# Substitutions in a minibinder against ribosomal RNA small subunit methyltransferase G

The target is bacterial ribosomal RNA small subunit methyltransferase G.

Target sequence: METENRRLLIEGAKAFQIDMNKRMMEAFDLYLRELLKWNQKINLTAIRSEKGIVLKHFLDSLSVFPHLPKISSLLDIGSGAGFPGIPLKMIQPSLEVTLIDSVRKKVDFQRHIIRTLGLKGIDAIHGRIQDKEILRSLEGRFDGTIARAFSDLKTLLTLSFPFLKKGGTLLAMRGEEIEPLSLTEQSRYLLQKSVQFNLPFSPIKRSLLLFKKF

Starting binder: EREEYVVLPITLEPAFKDNPKAAIKEAKKVEKNKIRFLKEIEDEQERENAEIQLEILREFIKAIEELKDKGLSPGEFKFDAEEVYERFRRRRRR

Predicted starting complex, target first:
């Protein structure tokens, strides 16, 4: 990782109450190199620059941390190249993380990163969140669910509901545009938190919505 | 980084487009549930956020009630939750 981009990651993480240590920086550097390498062969992300990955993937993922409730288990739905679940696991090792994605090649990359970084208490599953086998194996097991750029908000709320424990929290990472909710979704969830902010060193606006399951 | 509260718009399910009585009944049921959960919230910021959501829902109900009183169906009803939020903020002086 180039010196300037390492500095952006360190300083950006401080905005999210994260003090990056040497081991974390080495892990993020390795993650970056592997992502760039694999992205040449399988289209994991449209973001092809080192700086772009630091700002739009690493710091975007870490932006969740100051809002993350005290939880033991997290399901990352449609996790792609491992965002946000792997960065959150890297900074909070006690968090048990399950990643799920329908695209086998993305899950293969997630498993490679987990092994390469030596991460424990994190697992990657190939499957669709709608599948009956997935529901049977994972129903009601999670304190939290999280998703970035996964479907419309209504669909995300519907699909996430059975995986959450009662009182569990869905963390919905959204863009600038705020989607409407129907009365049905408002009867199943309490909106705990709804904030909009800019990503560090970027004009990009993000929204983070926290829904508590009744 | 400074954070700003984001207001969620409310919409009606298609089943309620021509049935304002059913829409009002369902929305009042949701209101009762939100009031109950408000009492269980310990964190002051979370309680304030829930109070904002409750006020938005109450104004939504009033808007549908006005349509019903005029003999109008909700149809493709559009509700301005941000306007309600701004009025709520103005009422709550510091």
């Amino acid at each position: 990782m180039e010196t300037e981009n390492r500095r952006l990651l360190i300083e950006g993480a401080k905005a999210f109450q994260i003090d990056m240590n040497k081991r974390m920086m080495e892990a993020f550097d390795l993650y970056l190199r592997e992502l760039l390498k694999w992205n040449q062969k399988i289209n994991l992300t449209a973001i092809r620059s080192e700086k772009g990955i630091v700002l739009k993937h690493f710091l975007d993922s870490l932006s969740v941390f100051p809002h993350l409730p005290k939880i033991s288990s997290l399901l990352d739905i449609g996790s792609g190249a491992g965002f946000p679940g792997i960065p959150l696991k890297m900074i909070q090792p006690s968090l048990e993380v399950t990643l799920i994605d329908s695209v086998r090649k993305k899950v293969d990359f997630q498993r490679h990163i987990i092994r390469t970084l030596g991460l424990k208490g994190i697992d990657a599953i190939h499957g669709r969140i709608q599948d009956k086998e997935i529901l049977r194996s994972l129903e009601g097991r999670f304190d939290g669910t999280i998703a970035r750029a996964f479907s419309d908000l209504k669909t995300l709320l519907t699909l996430s509901f059975p995986f959450l424990k009662k009182g569990g929290t869905l963390l919905a990472m959204r863009g600038e545009e705020i989607e409407p909710l129907s009365l049905t979704e408002q009867s199943r969830y309490l909106l705990q938190k709804s904030v909009q902010f800019n990503l560090p060193f970027s004009p990009i606006k993000r929204s983070l919505l926290l829904f508590k399951k009744f | 980084e400074r954070e700003e509260y984001v207001v969620l718009p409310i919409t009606l399910e298609p089943a309620f487009k021509d049935n304002p009585k059913a829409a009002i009944k369902e929305a009042k049921k949701v209101e009762k549930n939100k009031i109950r959960f408000l009492k269980e919230i310990e964190d002051e910021q979370e309680r304030e956020n829930a109070e904002i959501q409750l006020e938005i829902l109450r104004e939504f109900i009033k808007a549908i009630e006005e349509l019903k009183d005029k003999g109008l169906s909700p149809g493709e009803f559009k509700f301005d939750a941000e306007e309600v939020y701004e009025r709520f903020r103005r009422r709550r002086r510091r």

All structures and outcomes here come from computational models, and none has been checked by experiment.

## Trial 1: Leu12→Val and Gln53→Ile

What do Leu12→Val in a binder loop and Gln53→Ile in helix 3 do?

Prediction: The variant ranks far worse than the starting design, our first baseline, and has no reliable docked structure. Leu12 only grazes target Leu183, whereas Gln53 packs against target Leu191 and hydrogen-bonds to its backbone. Isoleucine's side chain cannot make that bond, which may matter, though either substitution could be responsible.

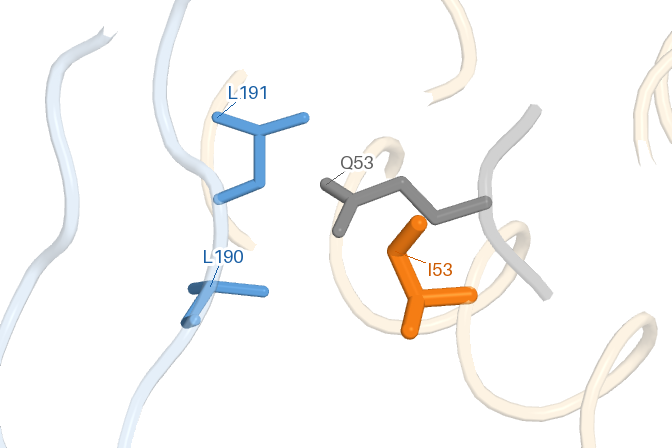
Gln53→Ile near target Leu190 and Leu191, with the old side chain gray, the new one orange and target residues blue. Only one of the repeated predictions is pictured each time, with dashes for its possible hydrogen bonds; the text goes by what most predictions agree on, which may be fewer bonds.

## Trial 2: Glu3→Phe and Glu13→Lys

How do the loop substitutions Glu3→Phe and Glu13→Lys fare?

Prediction: This design is expected to be a much weaker binder. In the baseline, Glu3 hydrogen-bonds to target His67, and Glu13 to target Thr184 and the backbone of Leu183 and Thr184. Neither new side chain can accept hydrogen bonds, perhaps explaining why no convincing complex emerges.

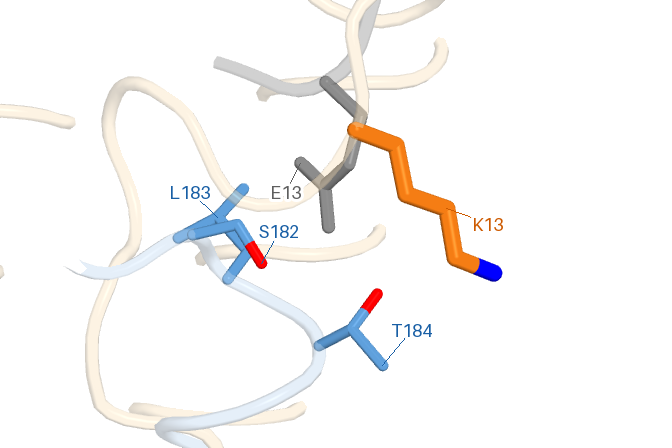
Glu13→Lys overlaid on the earlier pose, beside target Ser182, Leu183 and Thr184.

## Trial 3: Glu3→His and Glu13→Asn

What about Glu3→His and Glu13→Asn at the same positions?

Prediction: The pair ranks worse, again with uncertain docking. Both replacements can hydrogen-bond, but they lack the negative charge, and asparagine is shorter. Polarity alone seems insufficient in at least one position.

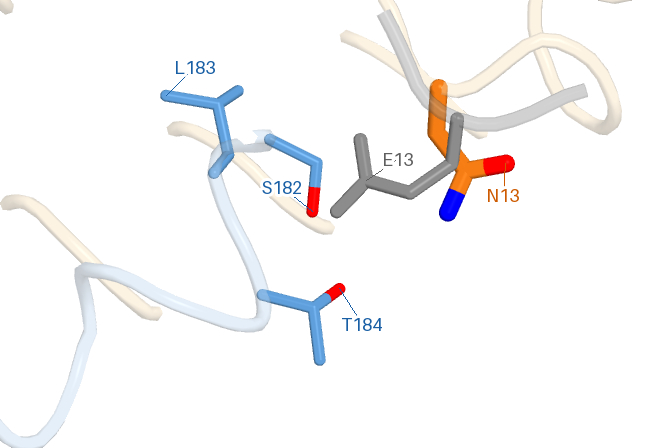
Glu13→Asn with target Ser182, Leu183 and Thr184.

## Trial 4: Thr11→Lys and Asn33→Met

What follows from Thr11→Lys in the loop and Asn33→Met in helix 2?

Prediction: A stronger binder is expected, and it becomes the baseline. Lys11 keeps threonine's backbone hydrogen bond with target Leu181 and its packing on Pro180. The long, positive side chain also lies against Leu181 and Ser182 and forms a salt bridge with Glu185. Met33, like asparagine, just brushes target Ser187. The contacts point to the lysine, but it is not tested alone.

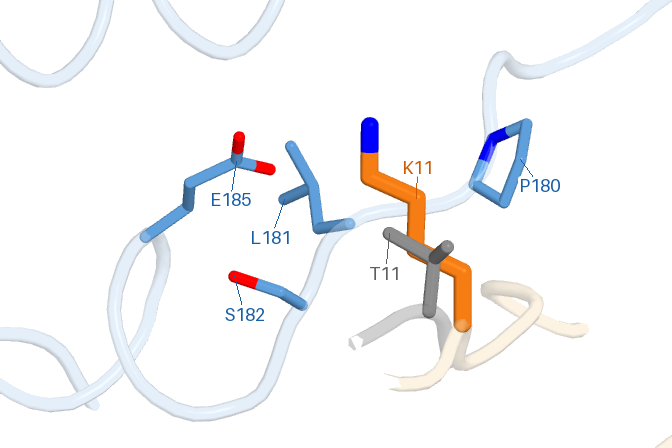
Thr11→Lys with target Pro180, Leu181, Ser182 and Glu185.

## Trial 5: Lys11→Trp and Phe37→Ser

How does the binder respond to Lys11→Trp with Phe37→Ser in helix 2?

Prediction: It ranks far worse and cannot be placed reliably. Tryptophan has no charge to pair with target Glu185, and serine puts a small polar group where Phe37 meets target Phe214. Either change could contribute.

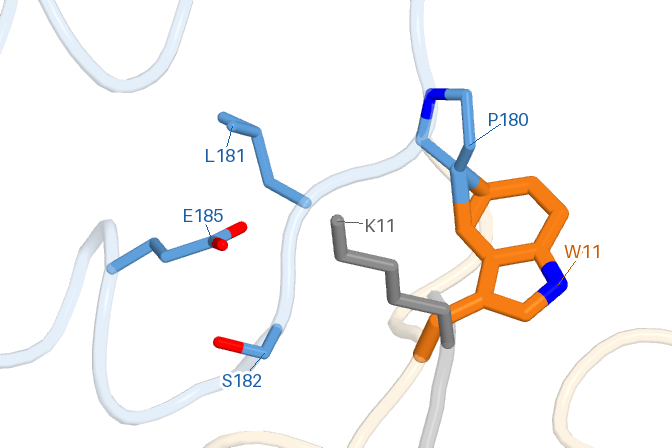
Lys11→Trp with target Pro180, Leu181, Ser182 and Glu185.

## Trial 6: Leu8→Asn and Glu46→Ser

What happens with Leu8→Asn in the loop and Glu46→Ser in helix 3?

Prediction: Expect a weaker binder, with no dependable pose. Leu8 sits against target Leu181, Leu191 and Phe211, a greasy patch that probably suits an amide poorly. Serine also removes the charge behind Glu46's salt bridge with target Lys193.

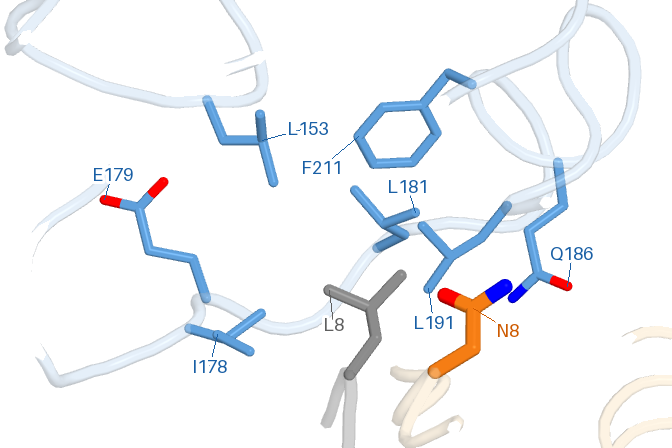
Leu8→Asn amid target residues including Leu181, Leu191 and Phe211.

## Trial 7: Leu57→Met

What does Leu57→Met in helix 3 do on its own?

Prediction: It ranks better and is carried forward. Leucine only skims target Leu183, while the longer, flexible methionine packs against it. Binder Leu12 and Glu13 also gain contact with Leu183, although Leu8 and Lys11 lose some packing. Fuller cover of this hydrophobic target residue is a plausible explanation.

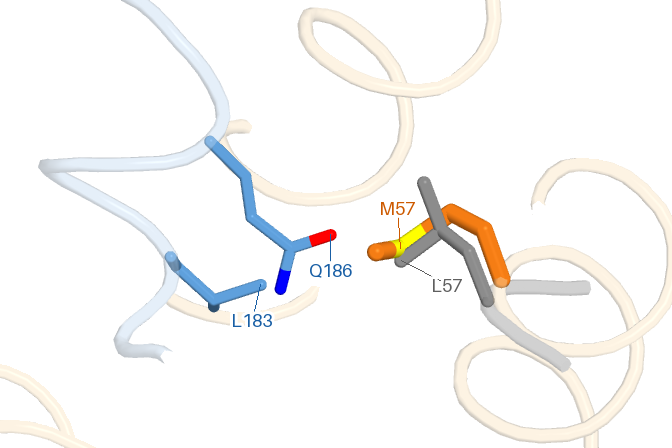
Leu57→Met beside target Leu183 and Gln186.

## Trial 8: Glu13→Tyr and Phe60→Ile

Where do Glu13→Tyr and helix 3's Phe60→Ile leave the design?

Prediction: It is expected to be a far weaker binder, and its placement is unresolved. Baseline Glu13 hydrogen-bonds along target Ser182, Leu183 and Thr184, a network that tyrosine is unlikely to reproduce. Isoleucine also shrinks a side chain that rests on Leu183.

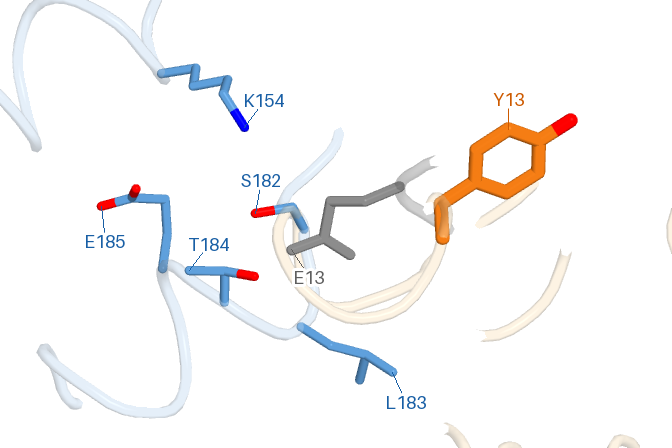
Glu13→Tyr superimposed on the earlier pose, near target Ser182, Leu183 and Thr184.

## Trial 9: Glu1→Met and Phe16→Leu

What comes of Glu1→Met at the binder's tip and Phe16→Leu in its helix 1?

Prediction: The variant ranks better and takes over as the baseline. Glu1 has no stable target contact, but Met1 settles against the target's Phe16 and Phe197, aromatic rings well suited to its nonpolar chain. Binder position 16 loses its hold on target Leu183, which binder Ile10 now contacts. The new terminal packing may outweigh that loss, though the substitutions are not separated.

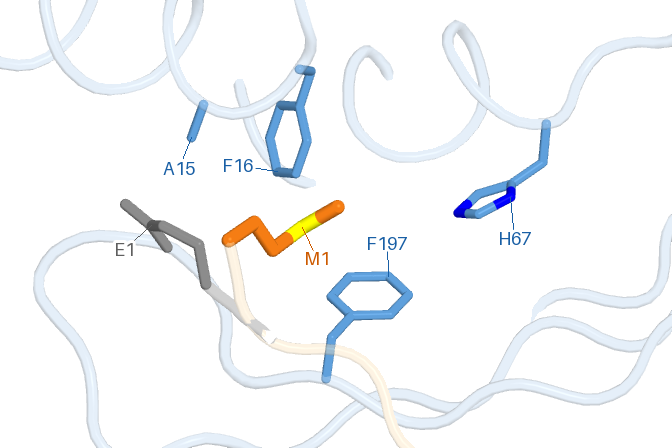
Glu1→Met with target Ala15, Phe16, His67 and Phe197.

## Trial 10: Leu8→Glu and Ala27→Glu

What is the effect of Leu8→Glu together with Ala27→Glu in helix 2?

Prediction: The design ranks far worse, with no credible docking. Ala27 lies at the edge of target Leu183, and Leu8 occupies the Leu181, Leu191 and Phe211 patch. Burying a charge there is probably costly, consistent with the earlier asparagine result, although both variants carry a second substitution.

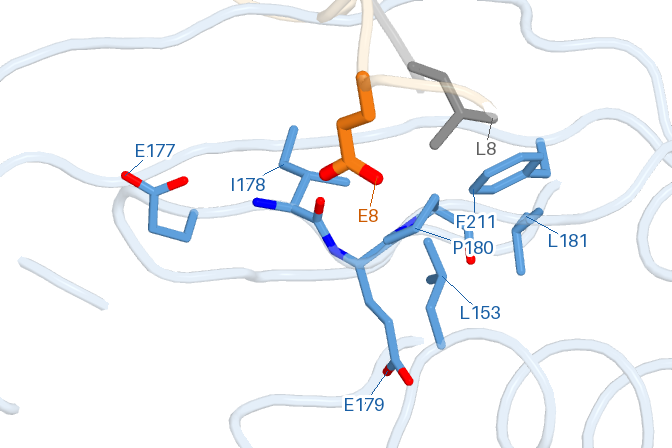
Leu8→Glu laid over the earlier pose, near target Ile178, Leu181 and Phe211.

## Trial 11: Val30→Ala

How does Val30→Ala in helix 2 compare with the baseline?

Prediction: A weaker binder is expected. Valine touches target Leu183, Thr184 and Ser187, while alanine reaches only Leu183. Despite gains elsewhere, the binder's N-terminal segment also loses hydrogen bonds to target His67, Ser194 and Gln196. Valine's bulk may help seat the whole binder.

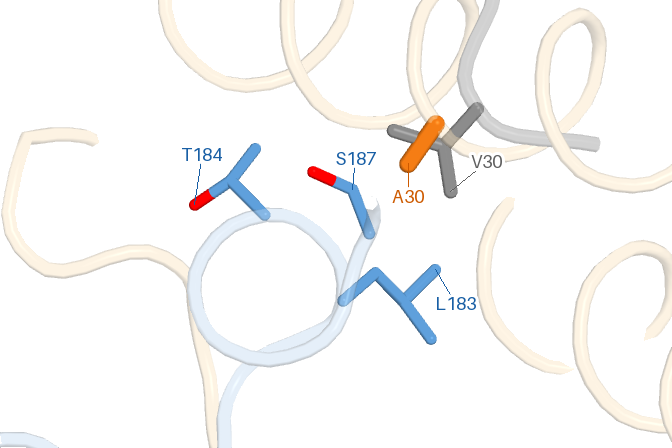
Val30→Ala with target Leu183, Thr184 and Ser187.

## Trial 12: Tyr5→Met and Asn49→Gln

What changes with Tyr5→Met in the loop and Asn49→Gln in helix 3?

Prediction: This combination ranks worse. Position 5 has only glancing target contact either way. Asn49 hydrogen-bonds to the backbone of target Gln192, but the longer glutamine bonds to Ser194 instead, and binder Lys11 loses its salt bridge with Glu185. The extra length may shift the fit.

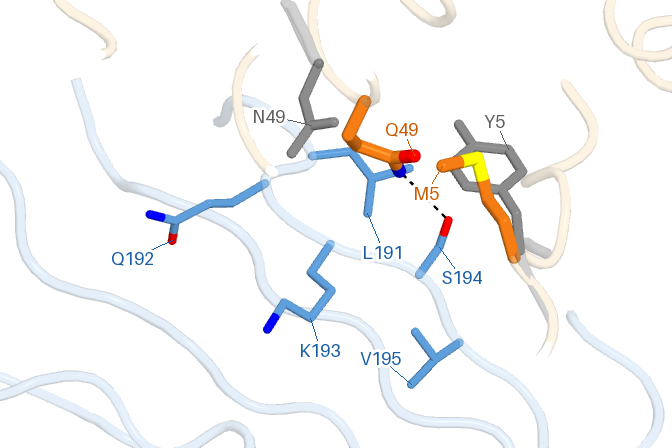
Asn49→Gln and Tyr5→Met along target Leu191 to Val195.

## Trial 13: Glu3→Lys and Ala50→Gly

How does Glu3→Lys perform alongside Ala50→Gly in helix 3?

Prediction: The result is expected to be a weaker binder. Lys3 gives up the hydrogen bond to target His67 and replaces binder Glu4 as the backbone partner of target Gln196. The segment seems to slip, with Met1 leaving target Phe16 and Phe197. Glycine also loses most of alanine's contact with target Leu190, so the cause remains open.

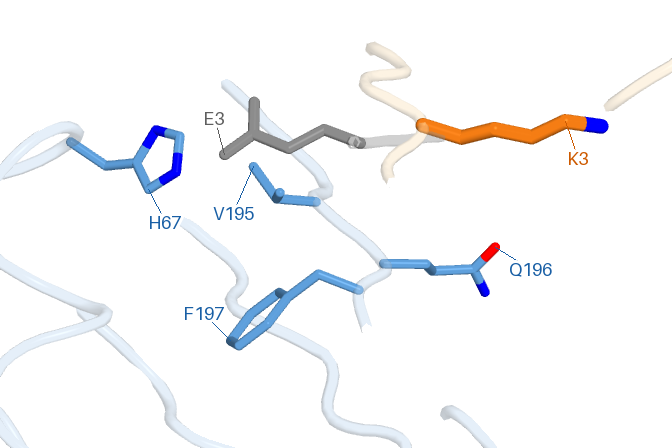
Glu3→Lys with target His67, Val195, Gln196 and Phe197.

## Trial 14: Val6→Gly

What does the loop substitution Val6→Gly do alone?

Prediction: It ranks worse. Glycine retains backbone pairing with target Ser194, but valine's further hydrogen bond to that residue and its packing along Ser194, Val195 and Gln196 disappear. Valine favors an extended backbone, so it probably supplies both shape and contact beside this target strand.

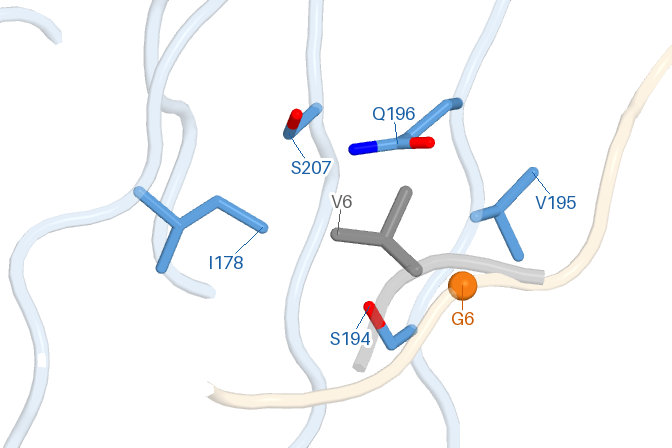
Val6→Gly near target Ile178, Ser194, Val195 and Gln196.

## Trial 15: Tyr5→Pro and Phe37→Ala

What is the outcome of Tyr5→Pro with Phe37→Ala?

Prediction: The variant is expected to be a stronger binder and is adopted as the baseline. Pro5 remains on the fringe of the interface, Ala37 still packs against target Leu190 and Phe214, and binder Glu3 regains target Val195. These contacts do not explain the gain. Proline may stiffen the loop, and position 37 apparently needs no ring.

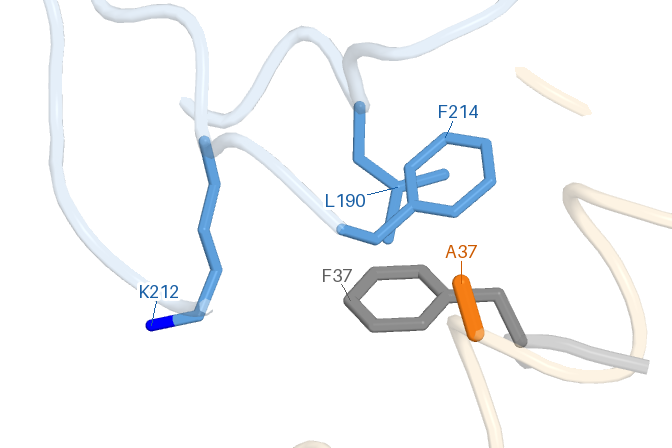
Phe37→Ala with target Leu190, Lys212 and Phe214.

## Trial 16: Val30→Ala and Lys34→Tyr

How do Val30→Ala and Lys34→Tyr play out together in helix 2?

Prediction: They rank far worse. Lys34 hydrogen-bonds to the backbone of target Gln186 and Tyr189. Tyrosine keeps the Tyr189 bond and adds one to Leu191, but loses the Gln186 backbone bond and packing on Ser187. Ala30 still touches Ser187. Lysine's amine may suit these backbone carbonyls better, though Val30→Ala already ranks worse alone on an earlier baseline.

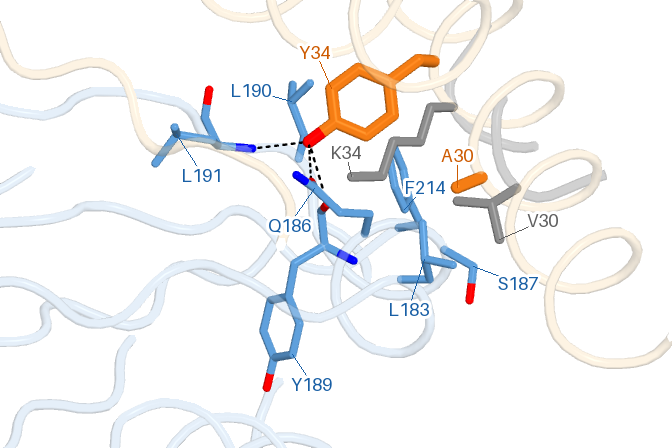
Lys34→Tyr and Val30→Ala near target Gln186, Ser187, Tyr189 and Leu190.

## Trial 17: Asn49→Gln

What does Asn49→Gln do by itself?

Prediction: A much weaker binder is expected. Glutamine loses the bond to target Gln192's backbone and only brushes that strand, while binder Val6 loses backbone pairing with Ser194. Both glutamine variants forfeit the Gln192 bond, suggesting that asparagine's length fits it.

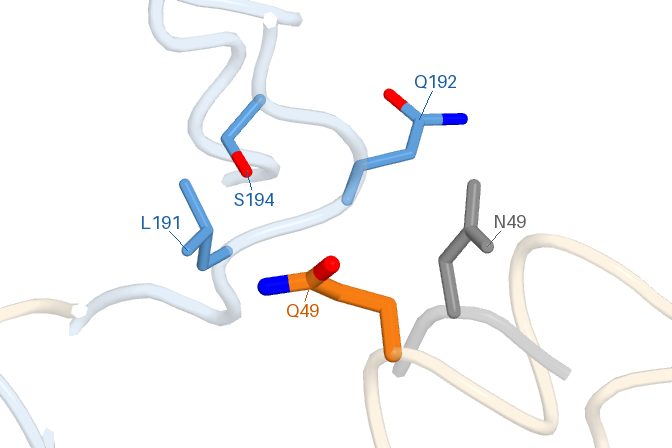
Asn49→Gln beside target Leu191, Gln192 and Ser194.

## Trial 18: Met33→Phe and Ile64→Leu

What results from Met33→Phe in helix 2 and Ile64→Leu in helix 3?

Prediction: The design ranks far worse. Met33 rests on target Phe214, and phenylalanine extends that contact across Gln186 to Leu190. Yet binder Glu3 loses target His67, and Glu4 switches its backbone bond from Gln196 to Ser194. The ring may displace the binder, though position 64, which makes no lasting target contact, could affect the fold.

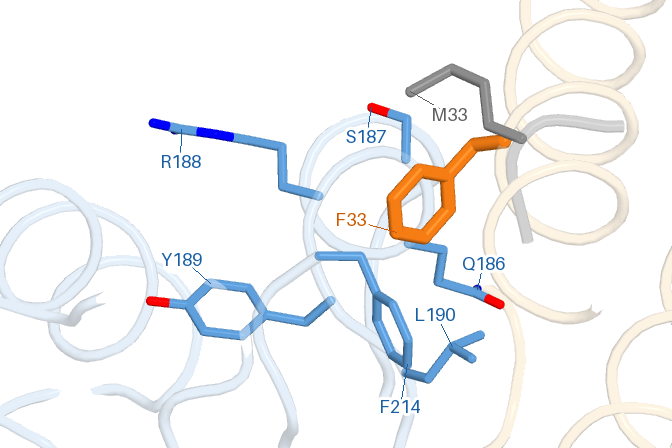
Met33→Phe with target Gln186 to Leu190 and Phe214.

## The final design

The best design is the baseline from trial 15, carrying Glu1→Met, Tyr5→Pro, Thr11→Lys, Phe16→Leu, Asn33→Met, Phe37→Ala and Leu57→Met. It ranks far better than the start, and its interface is predicted with confidence.

Final binder: MREEPVVLPIKLEPALKDNPKAAIKEAKKVEKMKIRALKEIEDEQERENAEIQLEIMREFIKAIEELKDKGLSPGEFKFDAEEVYERFRRRRRR

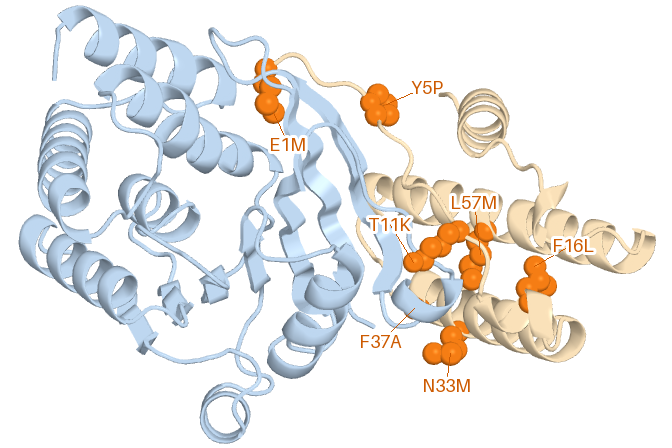
The final complex, with the target pale blue, the binder pale orange and side chains that differ from the start as orange spheres.

## What the target wants from a binder

The predictions favor an extended N-terminal segment whose backbone pairs with target Gln196, Ser194 and Leu181. Along it, they favor nonpolar side chains: Met1 against target Phe16 and Phe197, Val6 along the strand, and Leu8 against Leu181, Leu191 and Phe211. From the helices, Met57, Phe60 and Ile61 cover target Leu183, Val30 rests on Ser187, and Met33 and Ala37 meet Phe214.

The favored polar partners are Glu3 for target His67, Lys11 for Glu185, Glu13 for Ser182 to Thr184, Lys34 for the backbone of Gln186 and Tyr189, and Asn49 for the backbone of Gln192.

Single substitutions argue most directly against glycine at binder position 6, alanine at 30 and glutamine at 49. Paired ones also caution against polar residues at 8, replacing Glu3 or Glu13, and aromatic rings at 11, 33 or 34.